Designing a minibinder against a bacterial cupin domain-containing protein

The target is a cupin domain-containing protein from bacteria: MKRKLFAALIPGLLILSAPAWAQQGFFVKPLVEQKVTELPPGDLFWHLATFATKDQAQAAAGPLGLVAEYDGKVWLFRLGRAGEGTAGGTRVAEIGPIPRITAQEYLLRVNEAGGPKGSATAAHTHPGSEAFYVLKGELSQKTPHGVARLTAGQSMVGHGTDTPMVVSNSGSDDLREFALFVVDASKPFSSPAQLQ

The starting minibinder is: MDEKLELLIAAFEYIEEAIKKNENPEDALLQIWFFVFAQNTKEIYEKAIEKLKELIEKFKDNKAVKHLEKYKKFIEKKLKKL

This is the structural model for those sequences.
């Protein structure tokens, strides 16, 4: 294969599948995101639910809901108040209260993340909050505040803006988790950091 | 190790194309940071630094340069500690 043909296939390969280097060890893959200019005042929670169809999830999403297909299911990730239901869906989790930030524009994002046993991120930060929901395996998060551990079905909120963290698979099987973000859209989504 | 170097080179080719298209390379940079840290070898750190230097020079007026410099700084710190 000539170099020009290989170069043409590289863009197509990036469209069709995640790059091989991105699947080595602990991976992070954007699942769905949107930008909003306002968030409601008061305490906010991530409401996670599954739906039979994408149309049903989108009808329930509102301006602060993100819809994605993942692992044969239709998911809705919606910011709302404590105790809000999700009409037409099967409730999975309520995670919060989310540490608040003030920004001119917010990025709401959900990443799929995880990796094989023993894998870990490097130390890094985000310009806002990160919440976690574990689908499979065991997640550990190390920050200056200590170490938190979660297993399948469990969730937590992180410590908020610019807190250095290392996230790892501390279990014996593959880790799969959702990372849910409310961050300042004007700043880099992630930055490298050092964790003592 | 040849396979790990090939993966790293491919990752930086992806970054270069993203910058050329005025696309945001930040997610790929984070994955490179996780990848090189996981390898934790002199050869991988040195190659990553070499590639980051090349991109910074090539795109010196691009807003991506601040992100490239930040990752290069942290990779250089890791190399010094080996």
């Amino acid at each position: 294969m000539k170099r020009k043909l290989f170069a043409a296939l590289i863009p197509g390969l990036l469209i069709l599948s995640a790059p091989a280097w991105a699947q080595q060890g602990f991976f992070v893959k954007p699942l769905v995101e949107q930008k909003v200019t306002e968030l409601p005042p008061g305490d906010l929670f991530w409401h996670l639910a599954t739906f039979a169809t994408k149309d049903q999830a989108q009808a329930a999403a509102g301006p602060l809901g993100l819809v994605a297909e993942y692992d044969g299911k239709v998911w809705l990730f919606r910011l709302g108040r404590a105790g809000e239901g999700t009409a037409g869906g099967t409730r999975v989790a309520e995670i919060g209260p989310i540490p608040r930030i003030t920004a001119q524009e917010y990025l709401l994002r959900v990443n799929e993340a995880g990796g094989p046993k023993g894998s870990a991120t490097a130390a890094h930060t985000h310009p806002g909050s990160e919440a976690f929901y574990v689908l499979k395996g065991e997640l550990s998060q190390k920050t200056p505040h200590g170490v938190a551990r979660l297993t399948a079905g469990q969730s937590m909120v992180g410590h908020g803006t610019d807190t250095p963290m290392v996230v790892s698979n501390s279990g014996s099987d593959d880790l799969r988790e959702f990372a849910l973000f409310v961050v300042d859209a004007s700043k880099p989504f992630s930055s490298p950091a050092q964790l003592q | 190790m040849d396979e790990k170097l090939e993966l790293l080179i491919a990752a930086f080719e992806y970054i270069e194309e993203a910058i050329k298209k005025n696309e945001n390379p930040e997610d790929a940079l984070l994955q490179i940071w996780f990848f090189v840290f996981a390898q934790n070898t002199k050869e991988i750190y040195e190659k990553a630094i070499e590639k980051l230097k090349e991109l910074i020079e090539k795109f010196k007026d691009n807003k991506a340069v601040k992100h490239l410099e930040k990752y290069k700084k942290f990779i250089e710190k890791k190399l010094k500690k080996l």

All structures here are computed, and every verdict on binding is a prediction drawn from them, with nothing measured.

Is the predicted effect of the binder mutations p.Leu7Tyr/p.Leu30Lys on affinity positive, negative, or null? Strongly negative. In the template, our best design so far, Leu7 on helix 1 lies against target Ala20, Trp21 and Gln24, and Leu30 on helix 2 against target His124 and Ser190. The variant cannot be placed reliably. The larger ring or a partly buried charge could be responsible.

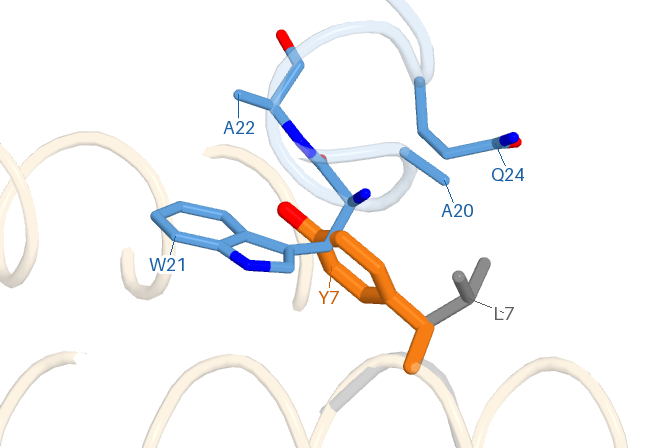
p.Leu7Tyr is overlaid on the earlier pose near target Ala20, Trp21 and Gln24, with the old side chain gray, the new one orange and target residues blue. Each close-up shows one of several predicted models, with close polar atoms joined by dashes; the text goes by what most predictions agree on, which may be fewer bonds.

What is the modelled effect of p.Phe34Trp/p.Tyr71Trp on binding? Negative, and greatly so. Binder Phe34 fits against target Thr121, Ala122 and His124, while Tyr71 on helix 4 meets target Pro192. No convincing complex emerges with the tryptophans, perhaps because one or both sites lack room.

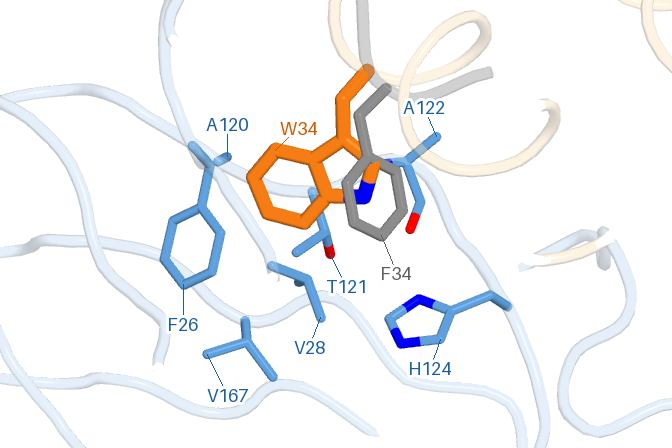
p.Phe34Trp is overlaid on the earlier pose near target Thr121, Ala122 and His124.

Does the p.Phe35Leu variant lose affinity? Yes, a large loss is predicted. Binder Phe35 rests on target Gln24, and with leucine the binding position becomes uncertain. The ring's broad face may matter, though that modest contact hardly explains so large a drop.

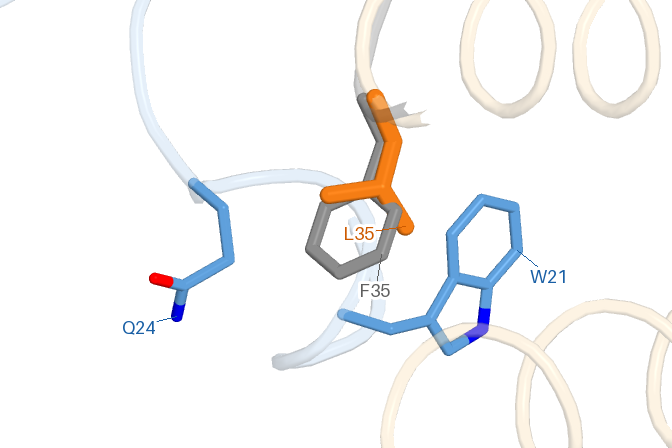
p.Phe35Leu is shown with target Trp21 and Gln24.

Would p.Asp27Glu hurt how this binder sticks? Yes, it is predicted to hurt badly. Binder Asp27 forms a salt bridge with target Arg109. Glutamate keeps the charge but adds a methylene, and no dependable pose remains, suggesting that the pairing needs the right reach too.

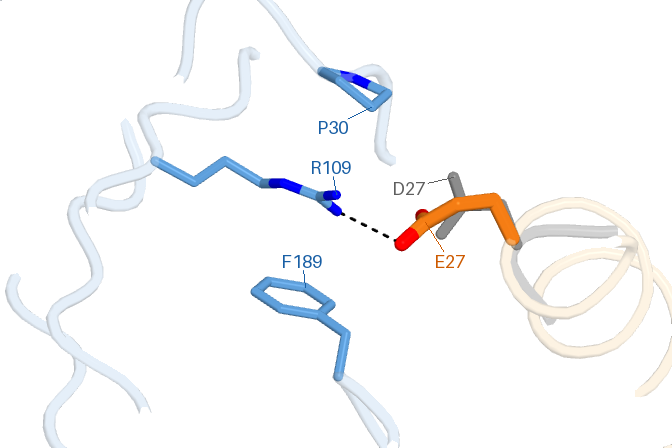
p.Asp27Glu is shown with target Pro30, Arg109 and Phe189.

If we make p.Ala11Ile/p.Phe37Trp, do we lose affinity? Yes, computed affinity falls steeply. Binder Ala11 sits against target Trp21, and binder Phe37 against target Ala122. Both mutations add bulk, and either might crowd the interface, but the model offers no trustworthy arrangement to inspect.

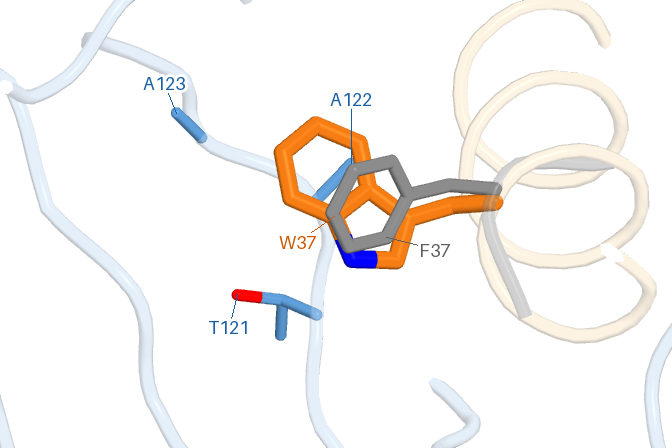
p.Phe37Trp is overlaid on the earlier pose beside target Thr121, Ala122 and Ala123.

Is the expected effect of p.Ala10Leu/p.Lys70Tyr positive, negative, or null? Very negative. Binder Ala10 only grazes target Trp21, while binder Lys70 hydrogen-bonds to target Ser191 and leans on Pro192. The variant's placement is unresolved. Extra bulk at either site may be at fault.

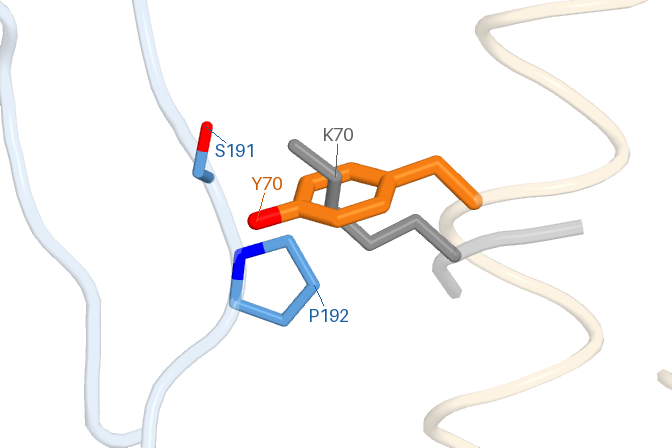
p.Lys70Tyr is shown with target Ser191 and Pro192.

What does p.His67Glu do to predicted binding? It weakens it, severely. Binder His67 on helix 4 lies against target Pro188, and with glutamate no credible pose is found. A flat ring plausibly suits the proline's nonpolar surface better than a carboxylate does.

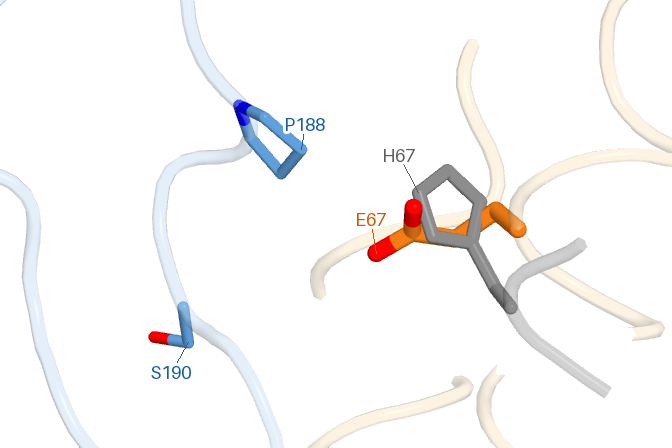
p.His67Glu is shown with target Pro188 and Ser190.

Does p.Ala11Ile/p.Phe74Trp cost affinity? Yes, a great deal in the prediction. Binder Ala11 adjoins target Trp21, and binder Phe74 spans target Pro192, Ala193 and Gln194. The variant has no settled position. Isoleucine at 11 has now appeared in two poor variants, which makes it suspect, but each also carries a new tryptophan.

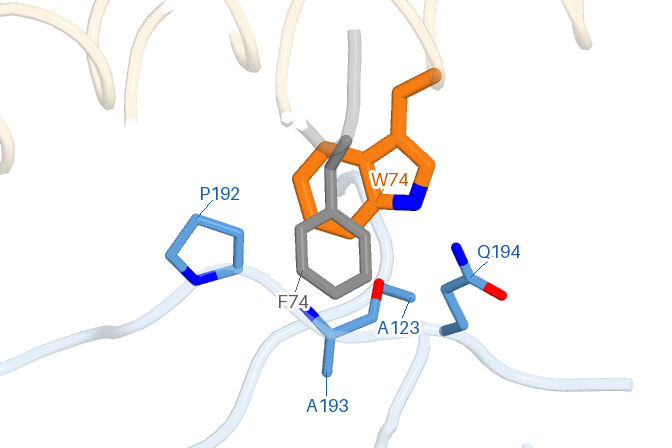
p.Phe74Trp is shown with target Pro192, Ala193 and Gln194.

Would p.Tyr71Phe hurt binding? Yes, it is expected to hurt a lot. Binder Tyr71 contacts target Pro192, and removing just its hydroxyl leaves the complex poorly defined. The hydroxyl evidently matters to the model, although the template's contacts do not show why.

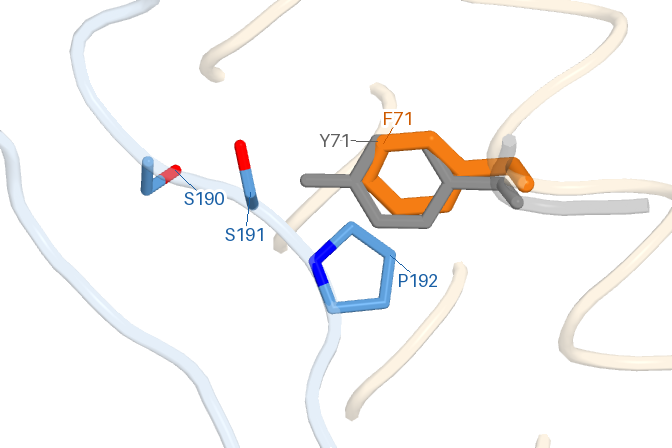
p.Tyr71Phe is shown with target Ser190, Ser191 and Pro192.

If we make p.Leu30Met, do we lose affinity? No, we are predicted to gain it. Binder Leu30 touches target His124 and Ser190, whereas methionine keeps Ser190, leaves His124, and reaches Val28 and Phe189. Its flexible, unbranched chain may settle more easily among these groups than leucine's fork. This variant becomes the template.

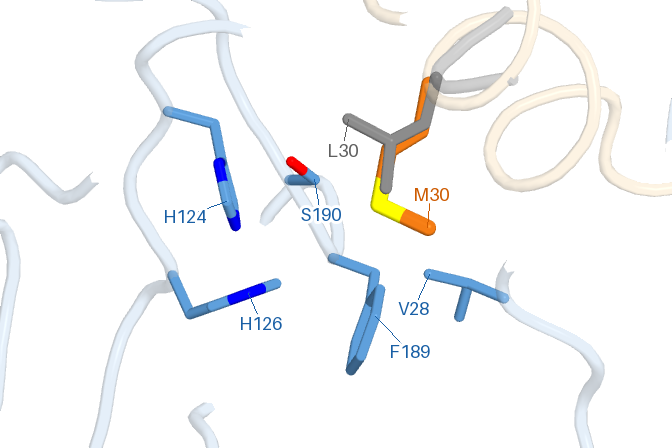
p.Leu30Met is shown with target Val28, His124, Phe189 and Ser190.

Is the computed effect of p.Tyr14Glu/p.Tyr71Phe positive, negative, or null? Sharply negative. Binder Tyr14 lies on target Trp21, and in this template binder Tyr71 both contacts target Pro192 and hydrogen-bonds to the Ser190 backbone. Phenylalanine cannot make that bond, and the variant yields no reliable pose. Since p.Tyr71Phe was damaging alone, this step says little about position 14.

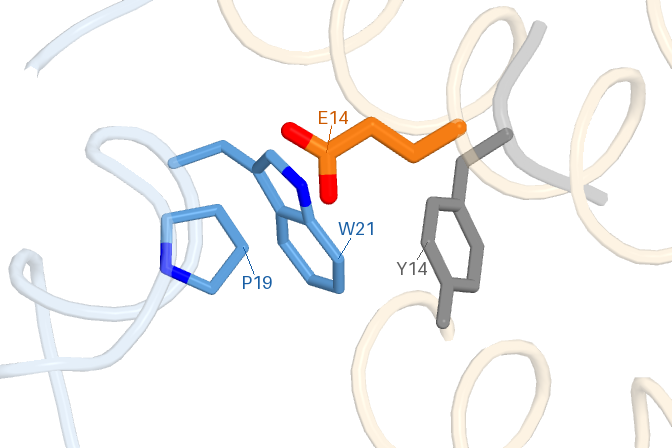
p.Tyr14Glu is shown with target Pro19 and Trp21.

What is the predicted effect of p.Lys70Glu/p.Phe74Met? Neutral. Glutamate at binder position 70 loses lysine's hydrogen bond and packing with target Ser191 but still meets Pro192. Methionine at 74 covers target Pro192, Ala193 and Gln194 as phenylalanine did. Elsewhere, binder Leu7 parts from target Gln24, and binder Tyr14 and Ala28 from target Trp21. Those lost contacts seem dispensable here, but with no clear gain the template stays.

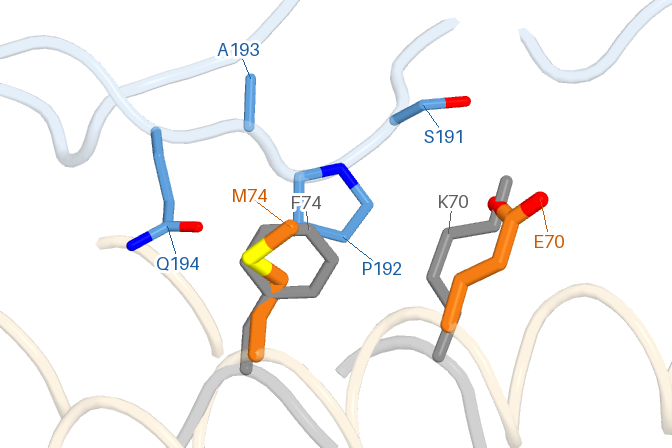
p.Lys70Glu/p.Phe74Met is shown with target Ser191, Pro192, Ala193 and Gln194.

Does the p.Glu26Tyr/p.Met30Ser variant lose affinity? No, modelled affinity is roughly preserved. Tyrosine at binder position 26 still meets target Pro188 but drops glutamate's hydrogen bond to the Phe189 backbone. Serine at 30 gives up target Val28 and Phe189 and only brushes Ser190, while binder His67 gains contact with target Ser191. Either other changes compensate, or methionine's packing matters less than it seemed, and its earlier benefit came partly from removing leucine. We keep the template.

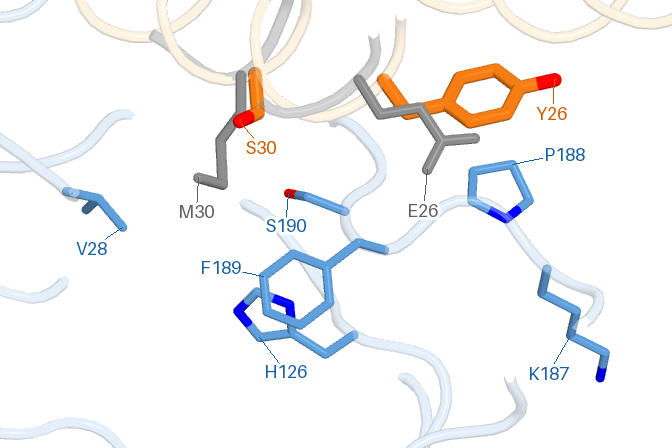
p.Glu26Tyr/p.Met30Ser is shown with target Val28, Pro188, Phe189 and Ser190.

Would p.Ala11Gly/p.Glu26Gly hurt how the binder sticks? No, it is predicted to help. Binder position 11 loses target Trp21 and only skims target Phe6. Position 26 gives up target Pro188 and the Phe189 backbone bond, keeping no stable contact. Binder Phe35 switches from target Gln24 to Trp21, which binder Tyr14 and Ala28 no longer touch. These contacts do not readily explain a gain, though smaller residues may let the partners settle differently. Both mutations enter the template, with neither tested alone.

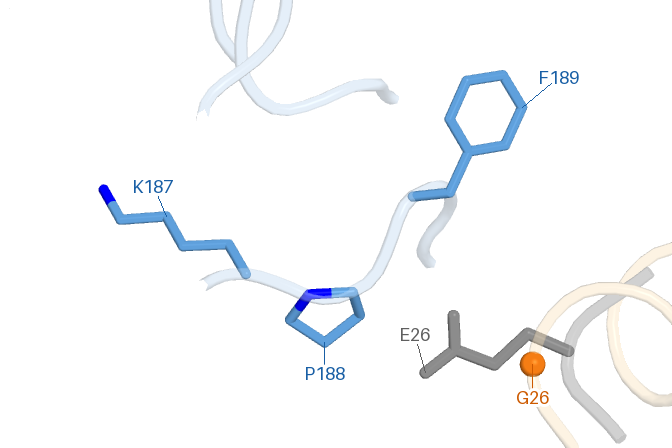
p.Glu26Gly is shown with target Lys187, Pro188 and Phe189.

If we make p.Trp33Tyr/p.Lys77Ile, do we lose affinity? No, predicted affinity rises. Tyrosine at binder position 33 keeps tryptophan's contacts with target Ala122 and Pro192 but loses its hydrogen bond to the Ala123 backbone. Position 77 has only a glancing contact with target Gln194, before and after. The binder shifts on the target, perhaps seating better with the smaller ring, though we cannot credit either mutation separately. Both are carried forward.

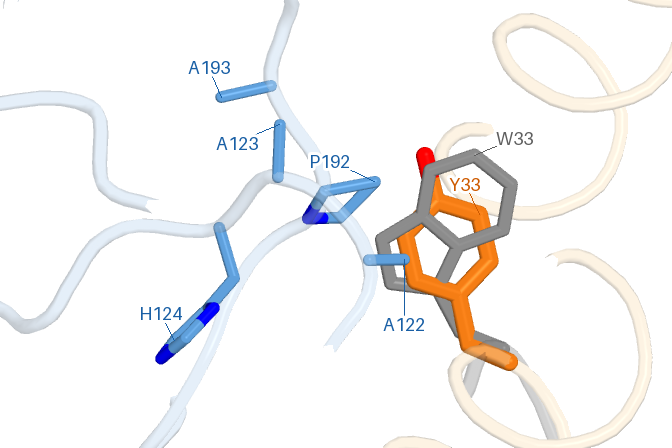
p.Trp33Tyr is shown with target Ala122, Ala123 and Pro192.

The best design overall carries p.Ala11Gly/p.Glu26Gly/p.Leu30Met/p.Trp33Tyr/p.Lys77Ile. It is predicted to bind far better than the starting design, with a confidently modelled interface: MDEKLELLIAGFEYIEEAIKKNENPGDALMQIYFFVFAQNTKEIYEKAIEKLKELIEKFKDNKAVKHLEKYKKFIEIKLKKL

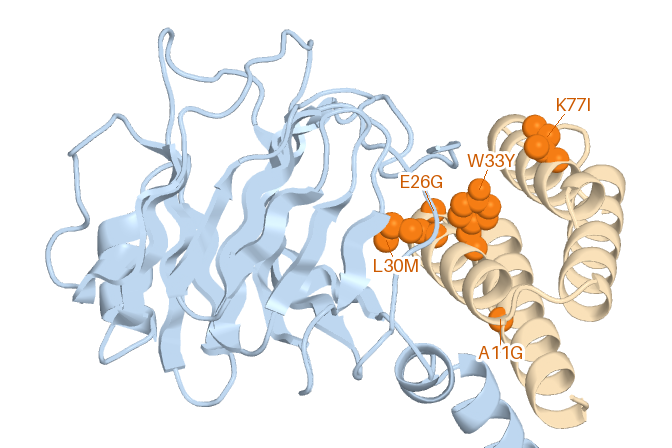
The final complex shows the target in pale blue, the binder in pale orange, and side chains changed from the start as orange spheres.

So what does this target want? The predictions favor a largely nonpolar face with a few precise polar contacts. On binder helix 2, they favor a short acid, Asp27, opposite target Arg109, and flexible Met30 against target Val28, Phe189 and Ser190. Binder rings Tyr33, Phe34 and Phe37 gather around target Ala122. Binder Leu7, Gln31 and Ile32 meet target Trp21, with Gln31 also hydrogen-bonding to the target's Val28 backbone.

Binder helix 4 follows the target loop from Pro188 to Gln194. Here the predictions favor His67 and Tyr71, which both hydrogen-bond to the target's Ser190 backbone in the final model, and a hydrophobic residue at binder position 74, where phenylalanine or methionine appears to serve. Binder positions 26 and 70 look more forgiving.

The clearest things to avoid are glutamate at binder positions 27 or 67, leucine at 35 and phenylalanine at 71, each predicted to be very costly alone. Added bulk at 7, 10, 11, 34, 37, 70, 71 or 74 and lysine at 30 also deserve caution, although that evidence comes only from paired mutations.